Engineer: The binder covers strands and loops near both ends and the middle of the target, a YopX domain-containing protein from Alphaproteobacteria.

The target sequence is MKFNYELYKINWEDICSDSGWATDTEFDRMDVSHCISIGFIYRKTKDYIWIFSSYEIDSMGEITFGDRTVIPANNIKTMEKING

The starting antibody Fv, numbered sequentially along each chain, is VH: QVQLQESGPGLVKPSETLSLTCTVSGGSYSFKDDHWGWIRQPPGKGLEWIGSIYHGETTYYNPSLKSRVTISVDTSKNQFSLKMNSMTAADTAVYYCARLFVEIDYGPPPKKDAAFDYWGQGTLVTVSS VL: QSALTQPPSVSGAPGQRVAISCTGSSANTGGAPAIHWYQQLPRTAPKLLIYGSDKWDSGVPDRFSGSQSGTSASLVITGLQPEDEADYFCQSFDDSTGLIVFGTGTKVTVL

This is the structural model for those sequences.
């Protein structure tokens, strides 16, 4: 069993939606969600980053991943590796 | 979108050192955490990878050029550079800077892959006496 | 290190199908690396076309497709158009060494 995952702090933007009715003034105040996620990178591709923030290792060494998020790469503002 | 532009001399004398700079603009997040490379193409010929720098720190070079190539990064200027010593006529080529994207799967076994998704327009470097 | 061999040229009439092979050495270390493809229009920089053997980069027309079996990869253009006349290069990445290799290049001519 080998845990090779690296921990990151990721500042990113997510869609924001509201199904209610609003005035132009209320709509002007609407913005994207400014998100901060802390997690280990499971996979990074050109278009997406998979992270997890919890994990379990069983007696056989198998890893189960929890608190998982897939983030579009184009939505990322910053990524900072967290060293030990 | 990321934009890259090469700058440097178009003419170099034999035995002298080539110095090129690539200026990067329009990136989506930190320049220092991205990966960069240099590729060249002699007139009428194919593409030759020169080297890459990962996270502004770790470099890999084409073994055939390694003894005379240095790639470095200046994060304060969003620039990375190529220095190639002992230029000869055989080094006449169009030189491209490019962004390298890296794909990583951390599963056992870990797998990495890399390719170039943004390229500069290229700059012709001629080596002549 | 590994070499990537491509035919020097292929040609086809508008509307036809052309295929470009990219063949690596069978003596490669580890598993066969994924093949990436670049289009280089005349007097321009290369542009990423297909990555990870079969994934389109942004804005690439559906008539381009990539596939790979072992050390052999293929780029296929269906419905060939005059603007597809270009040089095409494959590329691999060696995970164990960090080395990058470009293929020998293929000129596509539209008749």
């Amino acid at each position: 069993m080998k845990f090779n995952y690296e921990l990151y702090k990721i500042n990113w933007e997510d869609i924001c939606s509201d199904s209610g009715w609003a005035t132009d003034t209320e709509f002007d105040r609407m913005d994207v969600s400014h998100c901060i996620s802390i997690g280990f990178i499971y996979r990074k591709t050109k278009d997406y980053i998979w992270i997890f923030s919890s994990y379990e290792i069983d007696s056989m060494g198998e890893i189960t991943f929890g608190d998982r998020t897939v983030i579009p790469a184009n939505n990322i503002k910053t990524m900072e590796k967290i060293n030990g | 979108q990321v934009q890259l532009q090469e700058s440097g001399p178009g003419l170099v004398k034999p035995s002298e050192t080539l110095s090129l700079t690539c200026t990067v603009s329009g990136g989506s997040y930190s320049f220092k955490d991205d990966h960069w490379g240099w590729i060249r193409q002699p007139p009428g010929k194919g593409l030759e990878w020169i080297g890459s720098i990962y996270h502004g720190e770790t470099t890999y070079y084409n073994p055939s050029l390694k003894s005379r190539v240095t790639i470095s990064v200046d994060t304060s200027k969003n620039q990375f550079s190529l220095k190639m010593n002992s230029m000869t006529a055989a080094d006449t080529a169009v030189y491209y800077c490019a962004r390298l994207f890296v794909e990583i799967d951390y599963g056992p076994p870990p797998k990495k892959d890399a390719a170039f998704d943004y390229w500069g327009q290229g700059t012709l470097v001629t080596v002549s006496s | 290190q590994s070499a990537l061999t491509q035919p020097p040229s292929v040609s086809g009439a508008p509307g036809q199908r052309v295929a470009i092979s990219c063949t690596g050495s069978s003596a490669n270390t580890g598993g066969a690396p994924a093949i990436h493809w670049y289009q280089q229009l005349p007097r321009t920089a290369p542009k990423l076309l297909i990555y990870g053997s079969d994934k389109w980069d942004s804005g690439v027309p559906d008539r381009f497709s990539g596939s790979q079996s072992g050390t052999s990869a293929s780029l296929v253009i269906t419905g060939l158009q005059p603007e597809d006349e270009a040089d095409y290069f494959c590329q691999s990445f060696d995970d164990s060494t960090g080395l990058i290799v470009f293929g020998t290049g293929t000129k596509v001519t539209v008749l």

Analyst: Heavy-chain CDR-H3 makes most of the starting contacts, running along target Y42 to K46. Every structure and outcome here is computed, not measured.

Engineer: Is the heavy-chain Y29P and Y106W mutant expected to keep, gain or lose binding?

Analyst: It is likely to lose binding. Heavy-chain Y29 in CDR-H1 rests on target I76, while Y106 in CDR-H3 meets target Y5, E6, I41 and Y42. The mutant has no reliable placement, so neither mutation can be singled out.

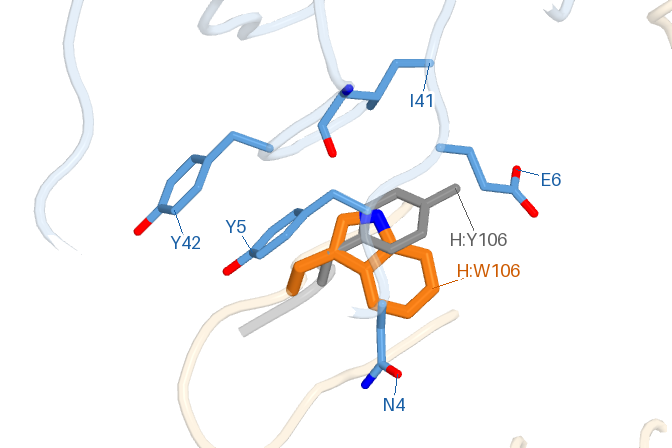
Heavy-chain Y106W is shown near target Y5, E6, I41 and Y42, with the old side chain gray, the new one orange and target residues blue. Here and below, any dashes link polar atoms that lie close in one sampled model; a bond that most other predictions lack is treated as absent in the text.

Engineer: Do heavy-chain Y106L and K112Y give better affinity than the parent sequence?

Analyst: Yes, better predicted affinity, and both carry forward. The binder shifts, with leucine 106 lying against target F3 and Y5 while keeping its backbone hydrogen bond to Y42. Lysine 112 has no stable contact, but tyrosine there reaches target M1 and F3. Covering this greasy patch plausibly helps, though the mutations share the credit.

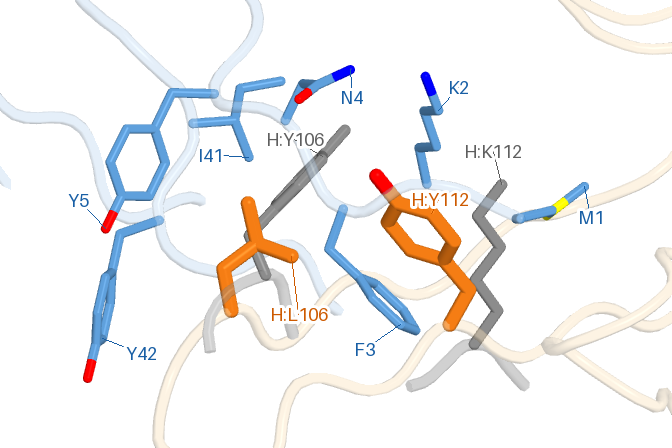
Heavy-chain Y106L and K112Y are shown with target M1, F3, Y5 and Y42.

Engineer: Would heavy-chain D105N hurt the binder's grip?

Analyst: Yes, predicted binding weakens greatly. This CDR-H3 aspartate forms a salt bridge with target R43. Asparagine removes the charge, which may matter in this parent sequence, but the mutant's position is too uncertain to tell.

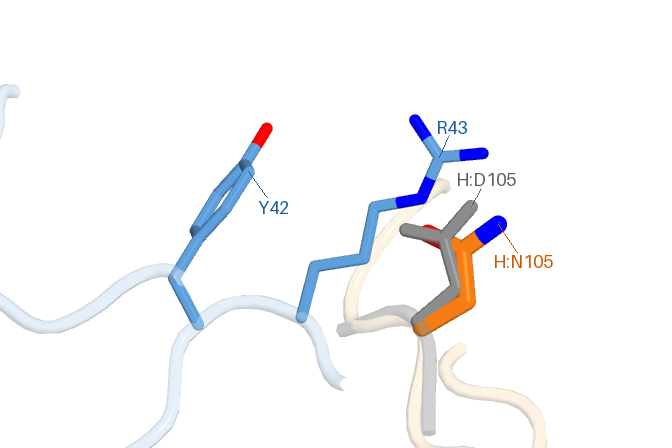
Heavy-chain D105N is shown beside target Y42 and R43.

Engineer: Do heavy-chain F101L and D117I raise, lower or preserve binding?

Analyst: They lower it sharply in the prediction. In CDR-H3, F101 lies against target T45 and K46, and D117 pairs with that lysine's charge. Removing both ring and acid may leave the lysine poorly supported, though no dependable complex emerges.

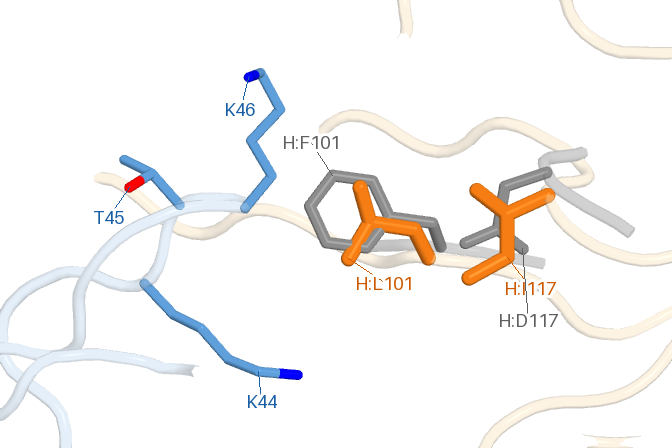
Heavy-chain F101L and D117I are shown with target K44, T45 and K46.

Engineer: What is expected of heavy-chain H35D with F101W?

Analyst: A likely gain in binding, and both join the parent sequence. Tryptophan keeps phenylalanine's contacts with target T45 and K46 and adds K44, although light-chain D57 loses its salt bridge to K46. A broader ring may suit the lysines' hydrocarbon stems. Heavy-chain position 35 in CDR-H1 has no lasting contact either way, but an indirect contribution remains possible.

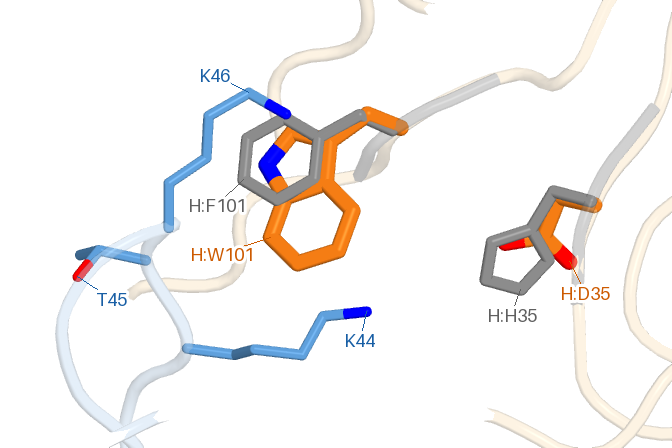
Heavy-chain F101W and H35D are shown with target K44, T45 and K46.

Engineer: Do heavy-chain D33N and G107L improve affinity?

Analyst: No, predicted affinity is far poorer. D33 in CDR-H1 touches target K81 and hydrogen-bonds to its backbone, while G107 in CDR-H3 grazes target Y42. Lost charge or added bulk could be responsible, but the mutant cannot be placed with confidence.

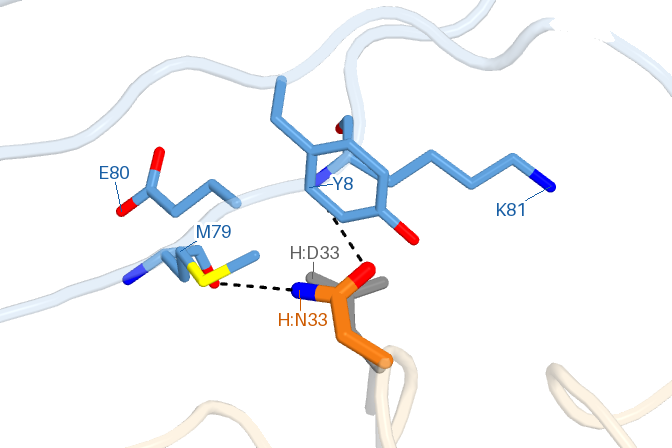
Heavy-chain D33N is shown near target M79, E80 and K81.

Engineer: Would heavy-chain Y60V and G107K hurt the grip?

Analyst: Yes, the modelled grip is much weaker, with no clear binding arrangement. Valine removes a CDR-H2 ring that rests on target M1. Lysine replaces the tiny glycine near target Y42, possibly crowding the loop.

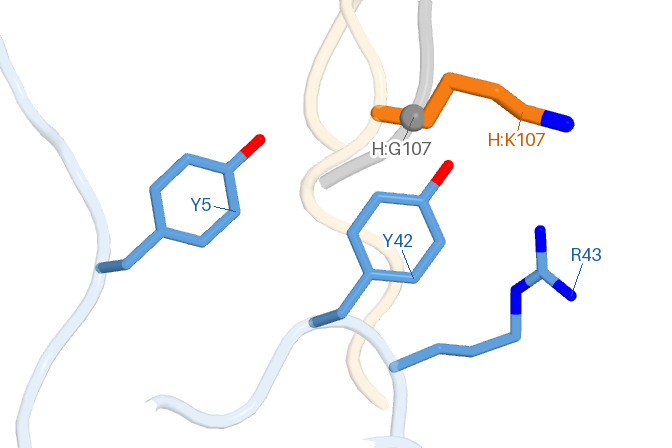
Heavy-chain G107K is shown with target Y5, Y42 and R43.

Engineer: Which way do heavy-chain I104V and light-chain F93V move binding?

Analyst: Steeply down, by prediction. Heavy-chain I104 nestles against target I41 and K44, bonding backbone to backbone with K44. Light-chain F93 in CDR-L3 covers target M1. Two smaller side chains may leave gaps, but there is no trustworthy structure to check.

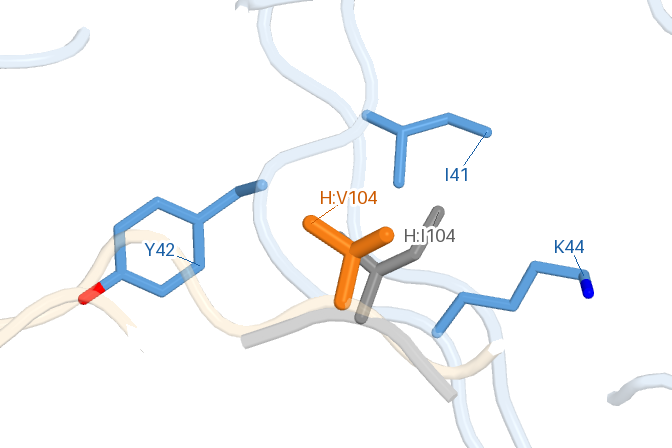
Heavy-chain I104V is shown with target I41, Y42 and K44.

Engineer: Should heavy-chain Y29F with Y112E keep, gain or lose binding?

Analyst: It is likely to lose a great deal. Y29 lies on target I76 and M79, whereas phenylalanine only brushes I76. Glutamate 112 retains target F3 but gives up M1, and light-chain F93 and S96 lose M1 too. That end of the target appears to loosen.

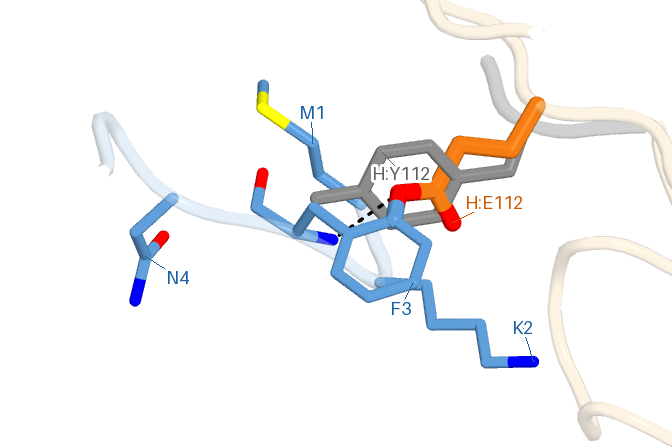
Heavy-chain Y112E is shown near target M1 and F3.

Engineer: Do heavy-chain G107F and light-chain G98F give better affinity?

Analyst: No, far poorer computed affinity, without a credible complex. Heavy-chain G107 skims target Y42, and light-chain G98 in CDR-L3 skims M1. These loops may lack room for rings or need glycine's flexibility.

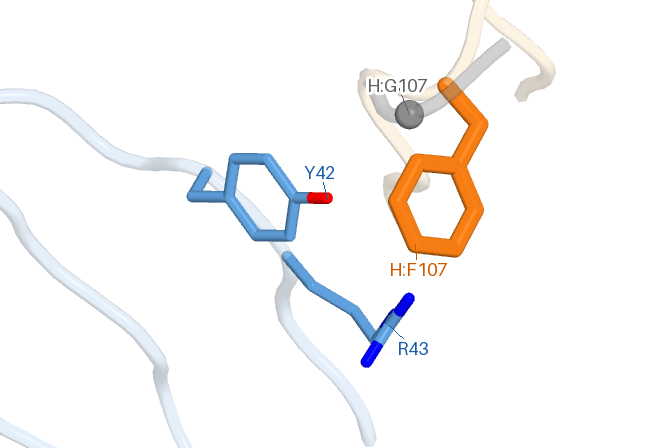
Heavy-chain G107F is shown beside target Y42 and R43.

Engineer: Would heavy-chain Y112E alone hurt the grip?

Analyst: Yes, it is predicted to weaken it severely. Tyrosine covers target M1 and F3, but glutamate holds neither consistently. Heavy-chain Y60 and light-chain F93 also lose M1. This mutation suffices for a large loss, probably because a charged group suits the nonpolar patch badly.

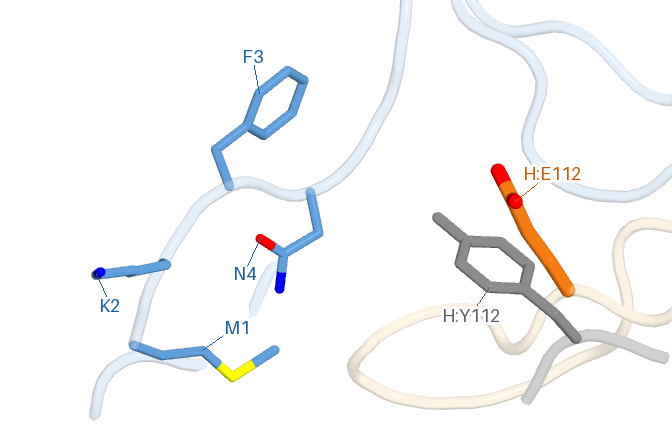
Heavy-chain Y112E is shown with target M1, K2, F3 and N4.

Engineer: Does heavy-chain K111F raise, lower or preserve binding?

Analyst: It raises predicted binding and enters the parent sequence. Lysine and phenylalanine at this CDR-H3 position both make only glancing contact with target F3, so the contacts do not explain the gain.

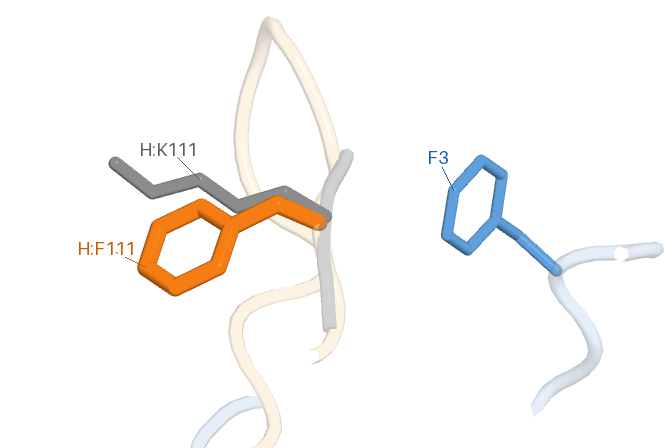
Heavy-chain K111F is shown next to target F3.

Engineer: What is the expectation for heavy-chain L106Y with Y112N?

Analyst: A large loss of binding is likely, and the placement becomes unreliable. L106 covers target F3 and Y5, and Y112 covers M1 and F3. Restoring tyrosine at 106 while making 112 small and polar may undo their shared packing.

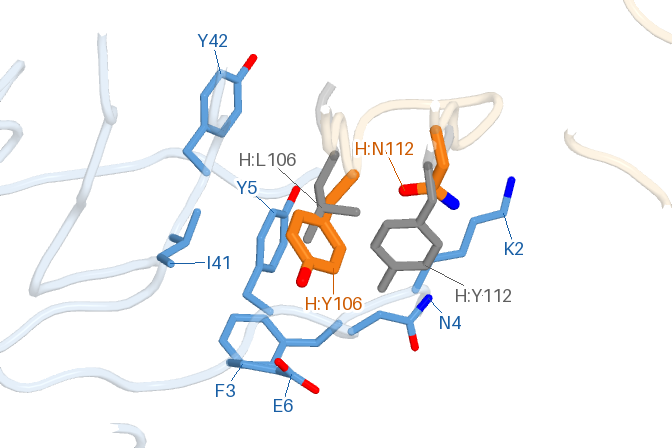
Heavy-chain L106Y and Y112N are shown with target F3, Y5 and Y42.

Engineer: Does heavy-chain D105N give better affinity in the present parent sequence?

Analyst: No, about equal predicted affinity, so aspartate stays. A hydrogen bond to target R43 replaces the salt bridge, and heavy-chain Y112 gains one to the backbone of target K2. Heavy-chain H35D, F101W and K111F, absent from the earlier D105N mutant, may make the charge dispensable.

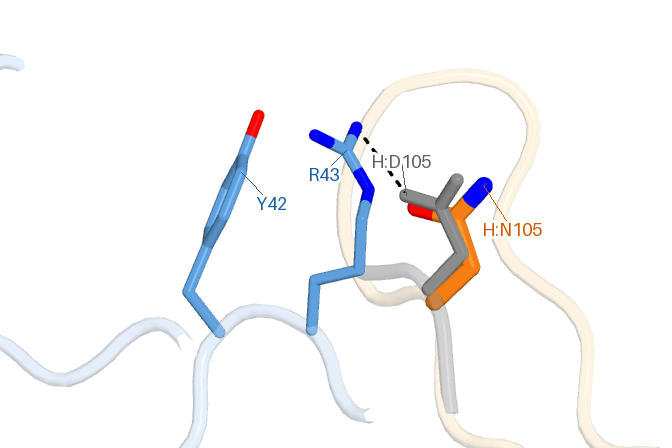
Heavy-chain D105N is shown with target Y42 and R43.

Engineer: Would heavy-chain E103Q and I104E hurt the grip?

Analyst: Yes, badly, according to a prediction that settles on no convincing complex. E103 only grazes target K44 and T45, while I104 sits against I41 and K44. Putting a charge in that nonpolar contact may be costly, but the two mutations are not separated.

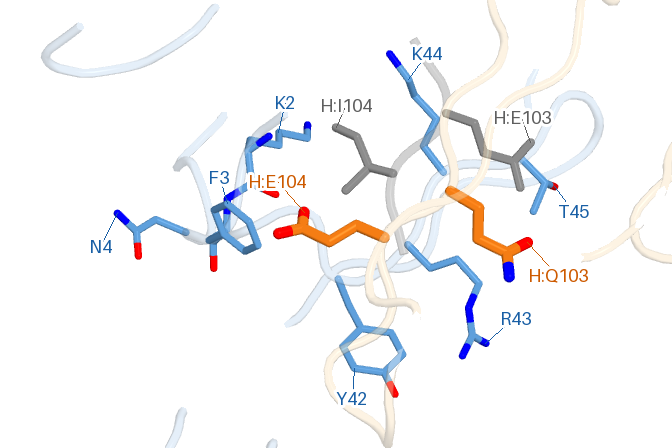
Heavy-chain I104E and E103Q are shown near target Y42, R43, K44 and T45.

Engineer: With K111F in place, does heavy-chain Y112E raise, lower or preserve binding?

Analyst: It lowers predicted binding greatly. Glutamate touches target F3 but lacks tyrosine's contact with M1. Heavy-chain Y60 and light-chain F93 lose M1, and light-chain D95 loses F3. The neighboring phenylalanine apparently cannot substitute for the tyrosine.

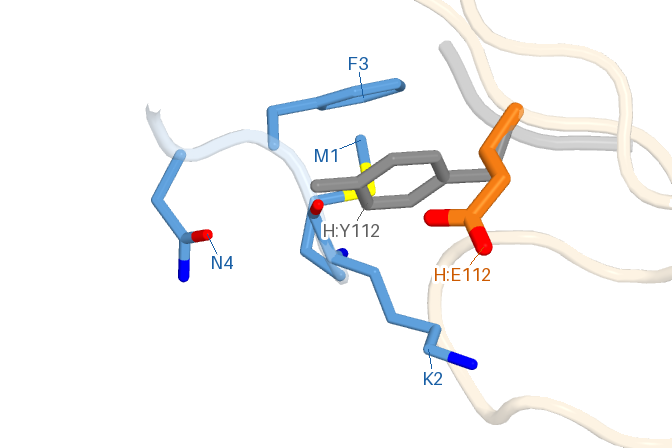
Heavy-chain Y112E is shown beside target M1, K2 and F3.

Engineer: Which design comes out best overall?

Analyst: The one carrying heavy-chain H35D, F101W, Y106L, K111F and K112Y. Its predicted binding is far better than the start's, though the modelled interface is only moderately certain.

Its sequence is VH: QVQLQESGPGLVKPSETLSLTCTVSGGSYSFKDDDWGWIRQPPGKGLEWIGSIYHGETTYYNPSLKSRVTISVDTSKNQFSLKMNSMTAADTAVYYCARLWVEIDLGPPPFYDAAFDYWGQGTLVTVSS VL: QSALTQPPSVSGAPGQRVAISCTGSSANTGGAPAIHWYQQLPRTAPKLLIYGSDKWDSGVPDRFSGSQSGTSASLVITGLQPEDEADYFCQSFDDSTGLIVFGTGTKVTVL

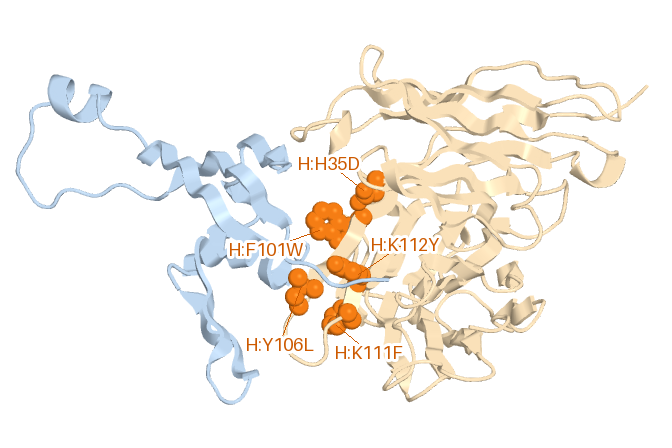
The whole final complex is shown with the target pale blue, the binder pale orange and side chains that differ from the start as orange spheres.

Engineer: What does this target want from a binder?

Analyst: The predictions favor nonpolar cover for target M1, F3 and Y5, most clearly from heavy-chain Y112, alongside heavy-chain L106 and Y60 and light-chain F93. They also favor phenylalanine over lysine at heavy-chain 111.

Along target I41 to K46, the favored design uses backbone hydrogen bonds from heavy-chain I104 and L106, a nonpolar side chain at 104, a broad ring at 101 and an acid at 117. Target R43 accepts aspartate at heavy-chain 105, or asparagine in the improved background. Heavy-chain Y29, D33 and H55 cover target I76, M79 and K81.

The clearest thing to avoid is glutamate at heavy-chain 112. Enlarging heavy-chain G107 or shrinking the nonpolar contacts at heavy-chain 60, 101 and 104 also looks unfavorable, though that evidence comes only from paired mutations.